User: The target is a bacterial DUF3237 family protein.
Target sequence: MALPWPHVAAEQEFPAGNRVLLVLPPEFQPLSGGTKYTVRAGGLGALCTVEGAGYFGARILLPSGSHIHGIEAAFDDNSEHGFGVVALYRSGEGTRDLLGLTPMSLARPLRDVVAFRLADPEIVREGFQYWLQVTLTAPEVCLRFVRVVYRSG
Starting minibinder: SIEELKKKYPKLFKQILILFKSFESEEEVEKAYKTFKEYTKEYKGIFEGLKDEELIKEKKKIK

Predicted starting complex, target first:
């Protein structure tokens, strides 16, 4: 069962075979070398910029044939106008495909969870890399975690 | 409209452009616009002008 964040283990949330891959703040890297940011990995995980906006990426490693059904993202959003968004990308052979985007986080309520589901699940293909991009538009917006919802192939 | 959104919510509009700067093709921009158009019900008022075709044109101007 339960980890410190109950039921975030892949199989515990979806008794009908859905699993969750948890992606935490330390797994994200800035997409440009100039981004100033902080990472807190413990209980209330947080990826935040120090100043301004930031774009961060994390690779998803799932076996070929896995079915990606969607993304859930949790933010700690204390900004009147800033927000966070998570995108799912598939890259390979010199191309990049945007598969989906979460809604923007809102300052109301705090610790907002946003999600999208793919109408047709993405079947993980050999030779492609699947990865998440998080956009944080202001330092008062922090990513807490991302859940990739999937099934085994 | 996009012009009303820029006037009414200039700080929010600037944040939205930050997000759209991360997209590398017209296909990505169009997909993002369609996606947020579908989210309008969750964010009443904020997205009515943003998800118009005019936002896509504003993103192109920023390139």
């Amino acid at each position: 069962m339960a980890l410190p964040w109950p039921h975030v283990a892949a199989e515990q949330e979806f008794p009908a075979g859905n699993r969750v891959l948890l992606v935490l703040p330390p797994e994200f890297q800035p997409l440009s070398g100039g981004t100033k940011y902080t990472v807190r990995a413990g209980g209330l995980g947080a990826l935040c910029t120090v100043e301004g906006a930031g774009y961060f990426g994390a690779r998803i490693l799932l076996p070929s044939g896995s079915h990606i059904h969607g993304i859930e993202a949790a933010f700690d959003d204390n900004s009147e106008h800033g927000f966070g968004v998570v995108a799912l990308y598939r890259s390979g052979e010199g191309t990049r495909d945007l598969l989906g985007l979460t809604p923007m986080s809102l300052a109301r309520p705090l610790r907002d969870v946003v999600a999208f589901r793919l109408a047709d699940p993405e079947i993980v293909r050999e030779g492609f890399q699947y990865w998440l991009q998080v956009t944080l538009t202001a330092p008062e917006v922090c990513l807490r975690f991302v859940r990739v919802v999937y099934r085994s192939g | 409209s996009i012009e009303e959104l820029k006037k009414k919510y200039p700080k929010l509009f600037k944040q939205i452009l930050i997000l759209f700067k991360s997209f590398e093709s017209e296909e990505e921009v169009e997909k993002a616009y369609k996606t947020f158009k579908e989210y309008t019900k969750e964010y009443k008022g904020i997205f009515e002008g943003l998800k118009d075709e005019e936002l896509i044109k504003e993103k192109k101007k920023i390139k």

All structures and binding effects here are predicted, not measured.

What comes of changing the binder's K to R at position 11 and I to L at position 18?

Expert: Binder K11 rests against target H81, while I18 touches target A53, Y55 and T137. Computed binding is about level, so the starting design remains the baseline. L18 loses the packing against Y55 but keeps its backbone hydrogen bond there. The other contacts survive, probably because both substitutions are conservative.

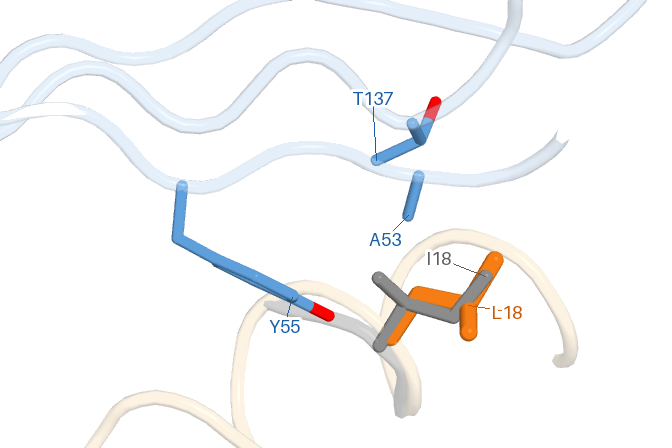
I to L at position 18, with the old side chain gray, the new one orange, and target A53, Y55 and T137 blue. These views use one predicted model apiece and draw its polar contacts as dashes; the text goes by what most predictions agree on, which may be fewer bonds.

User: How about E to K at position 28 and Y to Q at position 39?

Expert: E28 forms a salt bridge with target R96 and touches L98; binder Y39 lies along target L101 to P103. The calculation strongly disfavors this mutant. No reliable binding position emerges. Placing a positive charge near R96 may be responsible, though the lost aromatic ring could also matter.

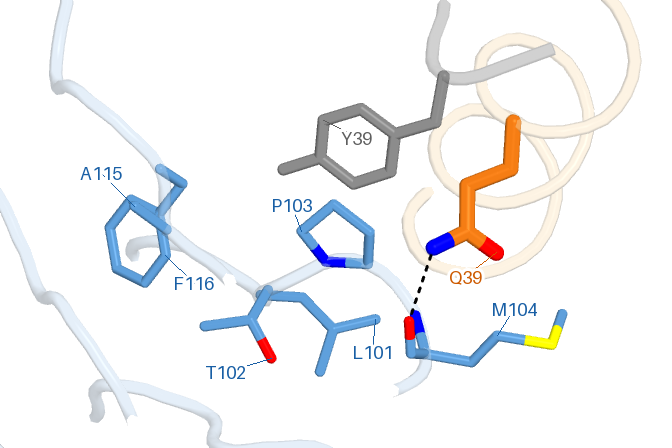
Y to Q at position 39, with target L101, T102, P103 and M104.

User: And L to K at position 12 with Q to N at position 15?

Expert: L12 touches target F83, and Q15 contacts target H81 to F83 and hydrogen-bonds to T137. Computed binding goes up, making this the baseline. The binder shifts: K12 hydrogen-bonds to the backbone of target E80 and G82, and N15 to that of H81. Polar side chains plausibly suit this loop's available backbone groups, but neither substitution is tested alone.

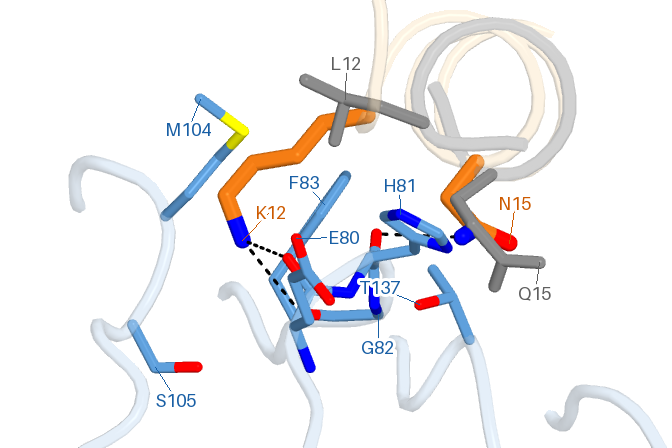
L to K at position 12 and Q to N at position 15, with target E80 to F83 and T137.

User: What about L to W at position 19, Y to W at position 39 and E to M at position 42?

Expert: L19 sits on target F83, V85 and T135, Y39 now lacks a consistent partner, and E42 touches target L106 and pairs with R108. By the score this is roughly a tie, and the baseline stays. In a shifted pose, both tryptophans reach target M104, while the R108 salt bridge and binder S22's hydrogen bond to target Q133 disappear. Gains and losses may cancel.

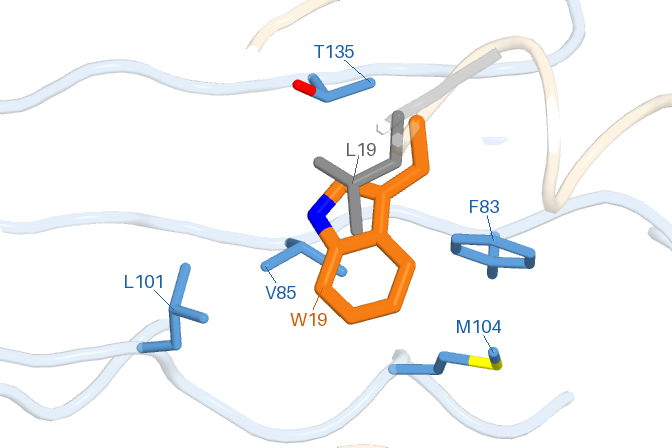
L to W at position 19, with target F83, V85, L101, M104 and T135.

User: What happens with I to L at position 16, F to L at position 36 and T to N at position 40?

Expert: I16 touches target F83 and M104, F36 touches target P103 and M104, and T40 has no lasting contact. This mutant is superior by the score and becomes the baseline. L16 makes little contact, L36 adds target L101, and N40 meets P103 and M104, hydrogen-bonding to the latter's backbone. The binder resettles, with its Y43 reaching target F83, M104 and the H81 backbone. Together, the substitutions seem to fit these loops better.

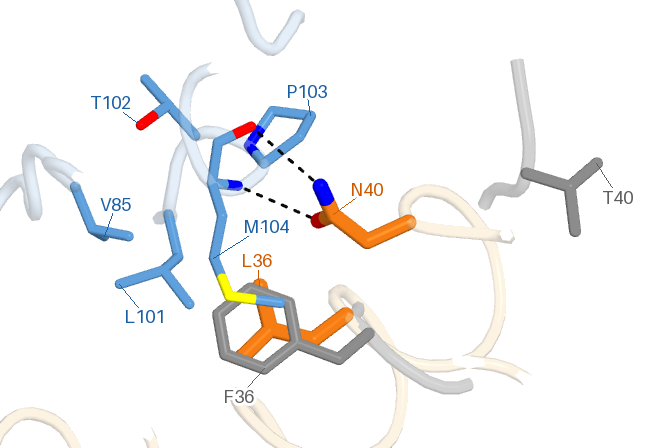
F to L at position 36 and T to N at position 40, with target V85 and L101 to M104.

User: How do F to Y at position 23 and L to P at position 36 fare?

Expert: Both original residues touch target L101, and L36 also reaches P103 and M104. Computed binding drops sharply, with no dependable placement of the binder. Proline lacks the backbone hydrogen-bond donor a helix needs and probably disrupts this one, although the added hydroxyl could contribute.

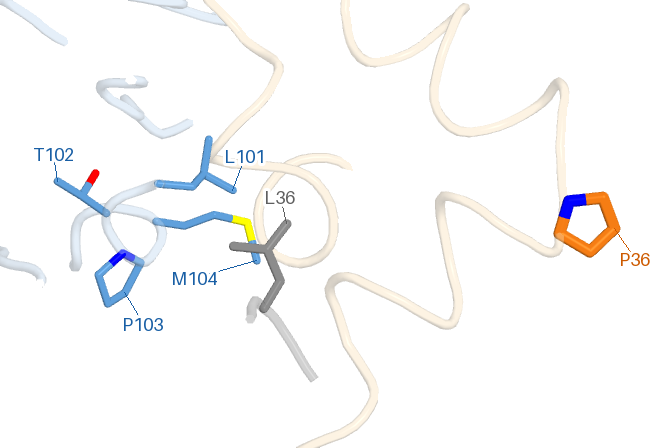
L to P at position 36, overlaid on the earlier pose, with target L101 to M104.

User: What of E to D at position 24, K to F at position 31 and N to S at position 40?

Expert: E24 pairs with target R96, while K31 and N40 hydrogen-bond to the target backbone at L98 and M104, respectively. The mutant is disfavored by the calculation. D24 keeps the salt bridge and F31 lies against target L98 to G100, but S40 only grazes M104. Losing both backbone bonds may outweigh the added packing.

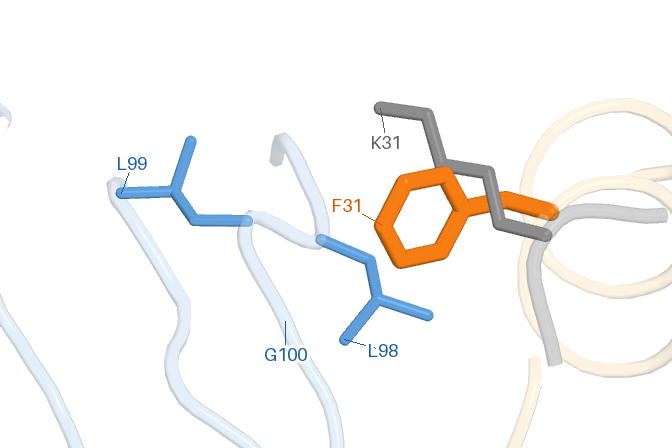
K to F at position 31, with target L98, L99 and G100.

User: And E to A at position 24, Y to R at position 39 and N to S at position 40?

Expert: E24 has its salt bridge to target R96, Y39 touches target P103, and N40 meets P103 and M104. The result is far inferior by the score, and its pose is too uncertain to read. Alanine cannot pair with R96, and weakening the loop contacts at the same time probably compounds the damage.

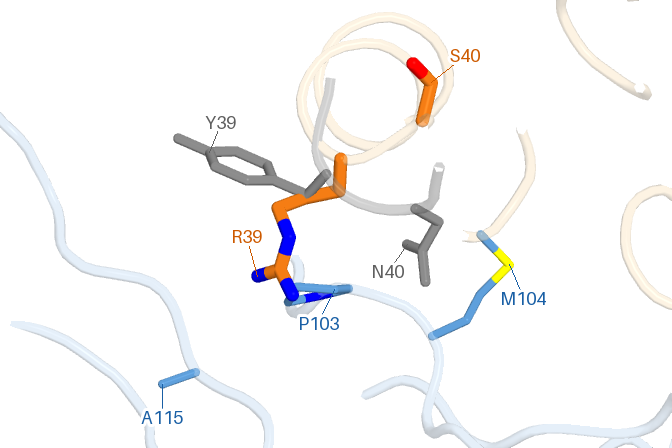
Y to R at position 39 and N to S at position 40, with target P103, M104 and A115.

User: What about L to W at position 19, E to M at position 28 and Y to I at position 39?

Expert: L19 covers target F83, V85 and T135, E28 meets target R96 and L98, and Y39 touches target P103. Computed binding goes down steeply, and no convincing complex forms. Since an earlier baseline tolerates W19 in another combination, suspicion falls more on the lost charge or the lost tyrosine ring.

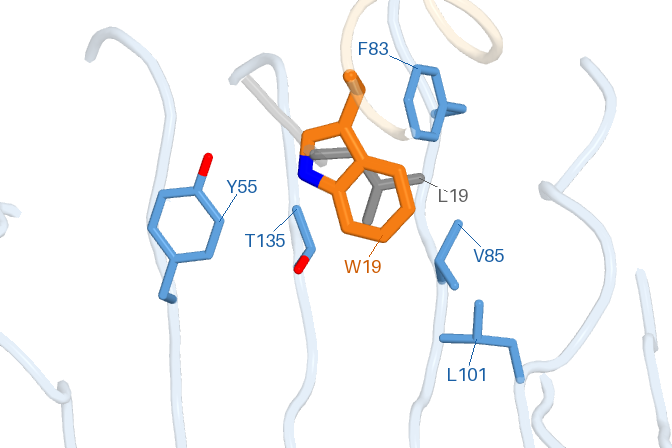
L to W at position 19, with target Y55, F83, V85 and T135.

User: How about L to W at position 16, S to V at position 22 and E to Q at position 28?

Expert: L16 skims target F83 and M104. S22 touches target Y55 and hydrogen-bonds to Q133 and R96, which also pairs with binder E28. This mutant is heavily disfavored by the calculation. The binder moves: W16 meets M104, V22 retains only Y55, and Q28 trades the salt bridge for a bond to R96's backbone. Disrupting this polar network is a likely cause, perhaps alongside tryptophan's bulk.

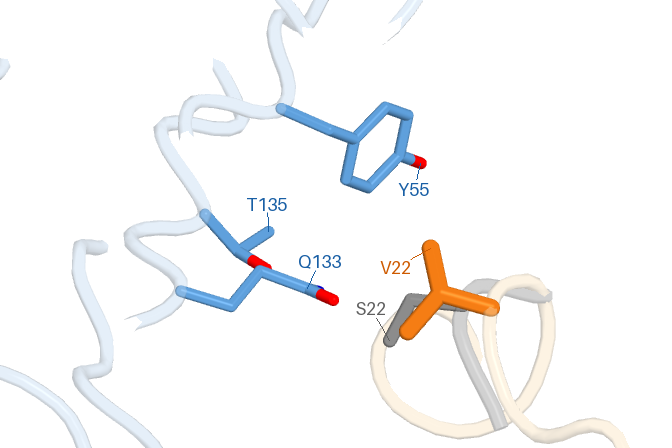
S to V at position 22, with target Y55, Q133 and T135.

User: What do E to D at position 26 and E to N at position 42 do?

Expert: E26 has no regular partner, and E42 only brushes target S105 and L106. Computed binding goes down. Neither new residue makes firm contact, while binder L36 and N40 lose target P103. The effect may be indirect; the substituted residues' contacts do not explain it.

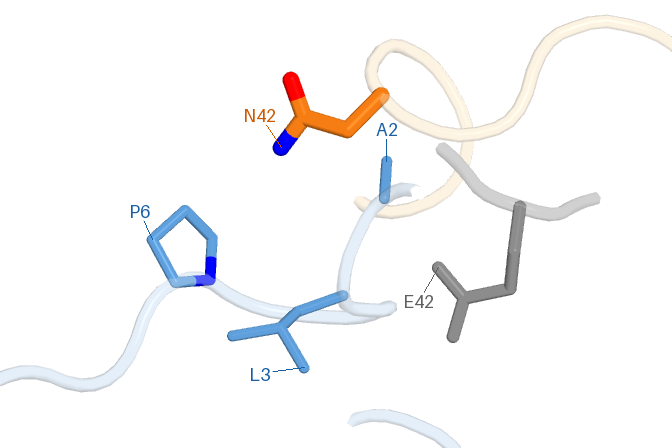
E to N at position 42, the old binder overlaid on the new pose, with target A2, L3 and P6.

User: And S to E at position 22 with E to D at position 42?

Expert: S22 contacts target Y55, R96 and Q133, while E42 skims target S105 and L106. The pair is inferior by the score. E22 loses the Q133 hydrogen bond, and D42 stays peripheral. Glutamate may fit serine's site poorly, though the lost bond is an incomplete explanation, since an earlier mutant loses it and still ties.

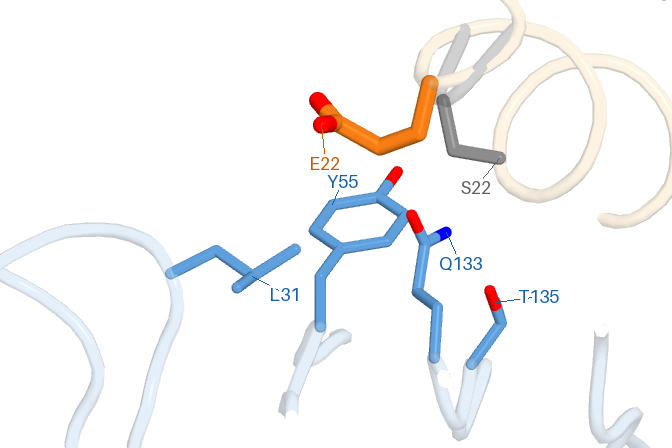
S to E at position 22, with target Y55, Q133 and T135.

User: What about N to K at position 15, E to K at position 30 and K to E at position 57?

Expert: N15 touches target F83 and T137 and bonds to the H81 backbone; the other two lie outside the interface. Computed binding hardly moves, and the baseline holds. K15 bonds to the T137 backbone instead, apparently an even exchange.

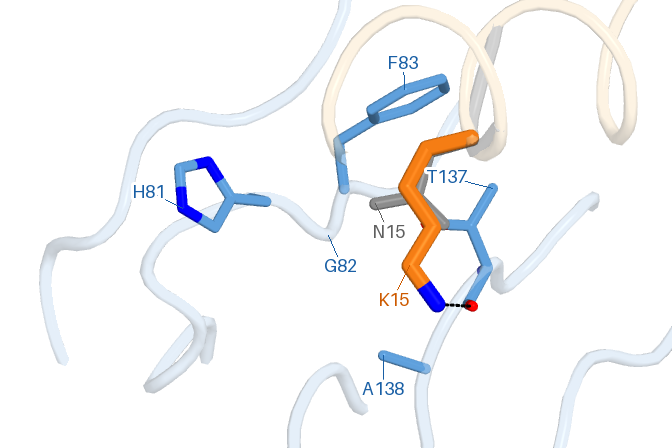
N to K at position 15, with target H81, G82, F83 and T137.

User: How do L to I at position 19 and T to W at position 35 compare?

Expert: L19 lies on target F83, V85 and T135, and T35 on target L101. The calculation disfavors the mutant. I19 exchanges T135 for target M104 and T137, W35 spreads over target L98 to L101, and binder Y43 loses its bond to target H81. Altered branching or extra bulk may disturb the fit despite the broader contact.

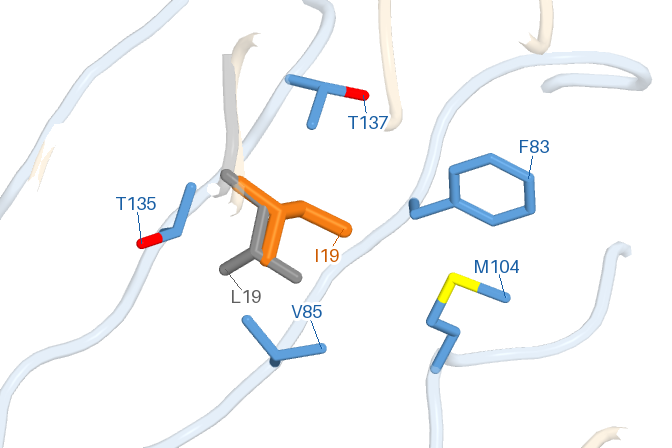
L to I at position 19, with target F83, V85, M104, T135 and T137.

User: What of K to G at position 11 and E to D at position 28?

Expert: K11 leans on target H81, and E28 contacts target R96 and L98. Computed binding falls. G11 scarcely reaches H81, and D28 keeps L98 but loses the salt bridge. Aspartate appears too short despite its matching charge, and glycine may also loosen the helix.

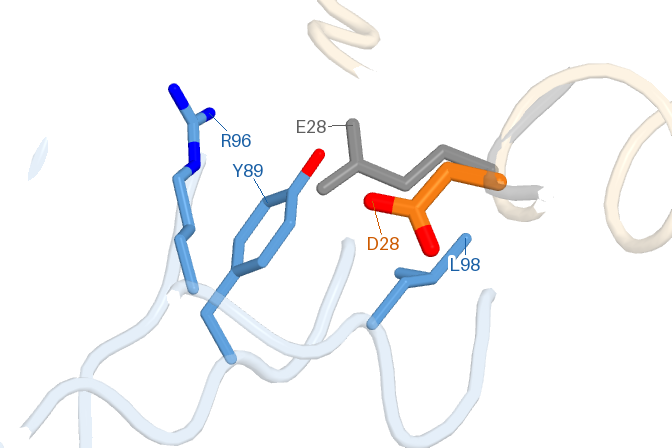
E to D at position 28, with target Y89, R96 and L98.

User: And I to G at position 18, N to P at position 40 and E to W at position 42?

Expert: I18 covers target A53, Y55 and T137, N40 meets target P103 and M104, and E42 grazes target S105 and L106. By the score, this mutant is greatly inferior. G18 keeps only its backbone bond to Y55, and P40 disengages. W42 reaches M104, which seemingly cannot offset the lost packing and hydrogen bonding.

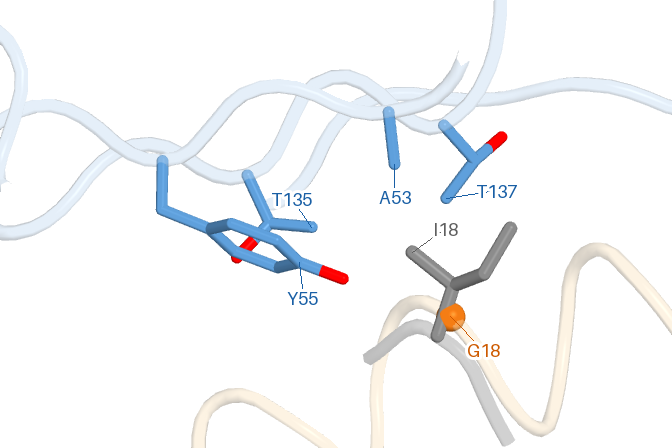
I to G at position 18, with target A53, Y55, T135 and T137.

User: What happens with I to V at position 2 and K to E at position 57?

Expert: Neither residue has a persistent target contact. The calculation favors this mutant, which becomes the baseline. V2 and E57 also stay out of the interface, so contacts do not explain the gain. An effect on the binder's own fold or charge is possible.

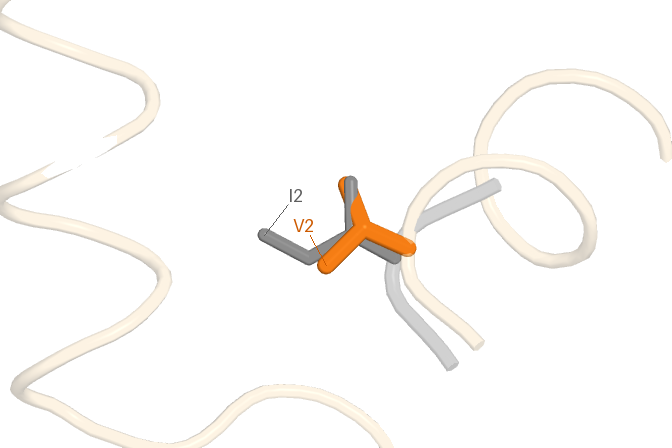
I to V at position 2, with no target residue near enough to draw.

User: How about S to T at position 25 and K to F at position 31?

Expert: S25 has no stable partner, while K31 touches target L98 and hydrogen-bonds to its backbone. Computed binding goes down. T25 remains unengaged, and F31 lies along target L98 to G100 without the bond. Both mutants containing F31 lose ground, suggesting that a hydrogen-bond donor suits this site better, though neither isolates the substitution.

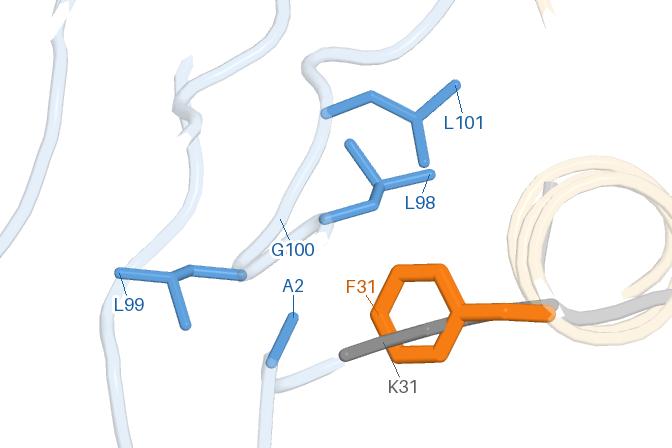
K to F at position 31, with target A2 and L98 to L101.

User: Which design is best overall, and what does this target want?

Expert: The best design carries V2, K12, N15, L16, L36, N40 and E57. It is far superior to the start by the score, and its interface is confidently predicted.

Final sequence: SVEELKKKYPKKFKNLLILFKSFESEEEVEKAYKTLKEYNKEYKGIFEGLKDEELIEEKKKIK

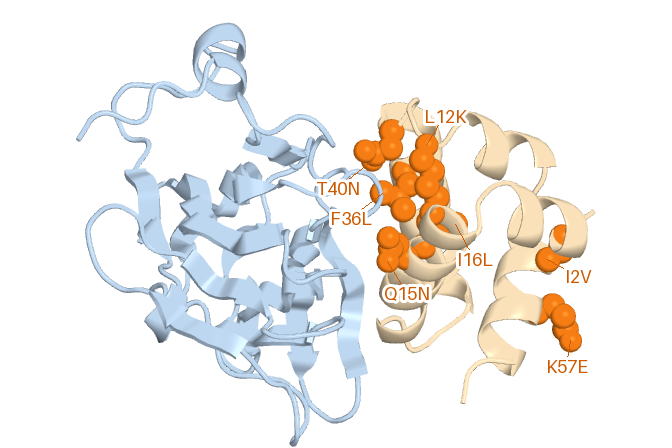
The final complex, with the target pale blue, the binder pale orange and side chains differing from the start as orange spheres.

The predictions favor a hydrophobic center, with binder I18 on target A53, Y55 and T137, and binder L19 on target F83, V85 and T135. Binder F23, L36, Y39 and Y43 extend this packing across target L101, P103 and M104.

Around that center, they favor acidic residues at binder positions 24 and 28 facing target R96, with glutamate's reach at 28, and a small polar serine at 22 beside target Q133. Side chains able to hydrogen-bond to the target backbone suit positions 15, 31, 40 and 43.

The calculation disfavors mutants that break the R96 salt bridges, put glycine or proline at interface positions, or exchange a backbone-binding side chain for aromatic bulk. Because substitutions come in groups, each positional preference remains an inference.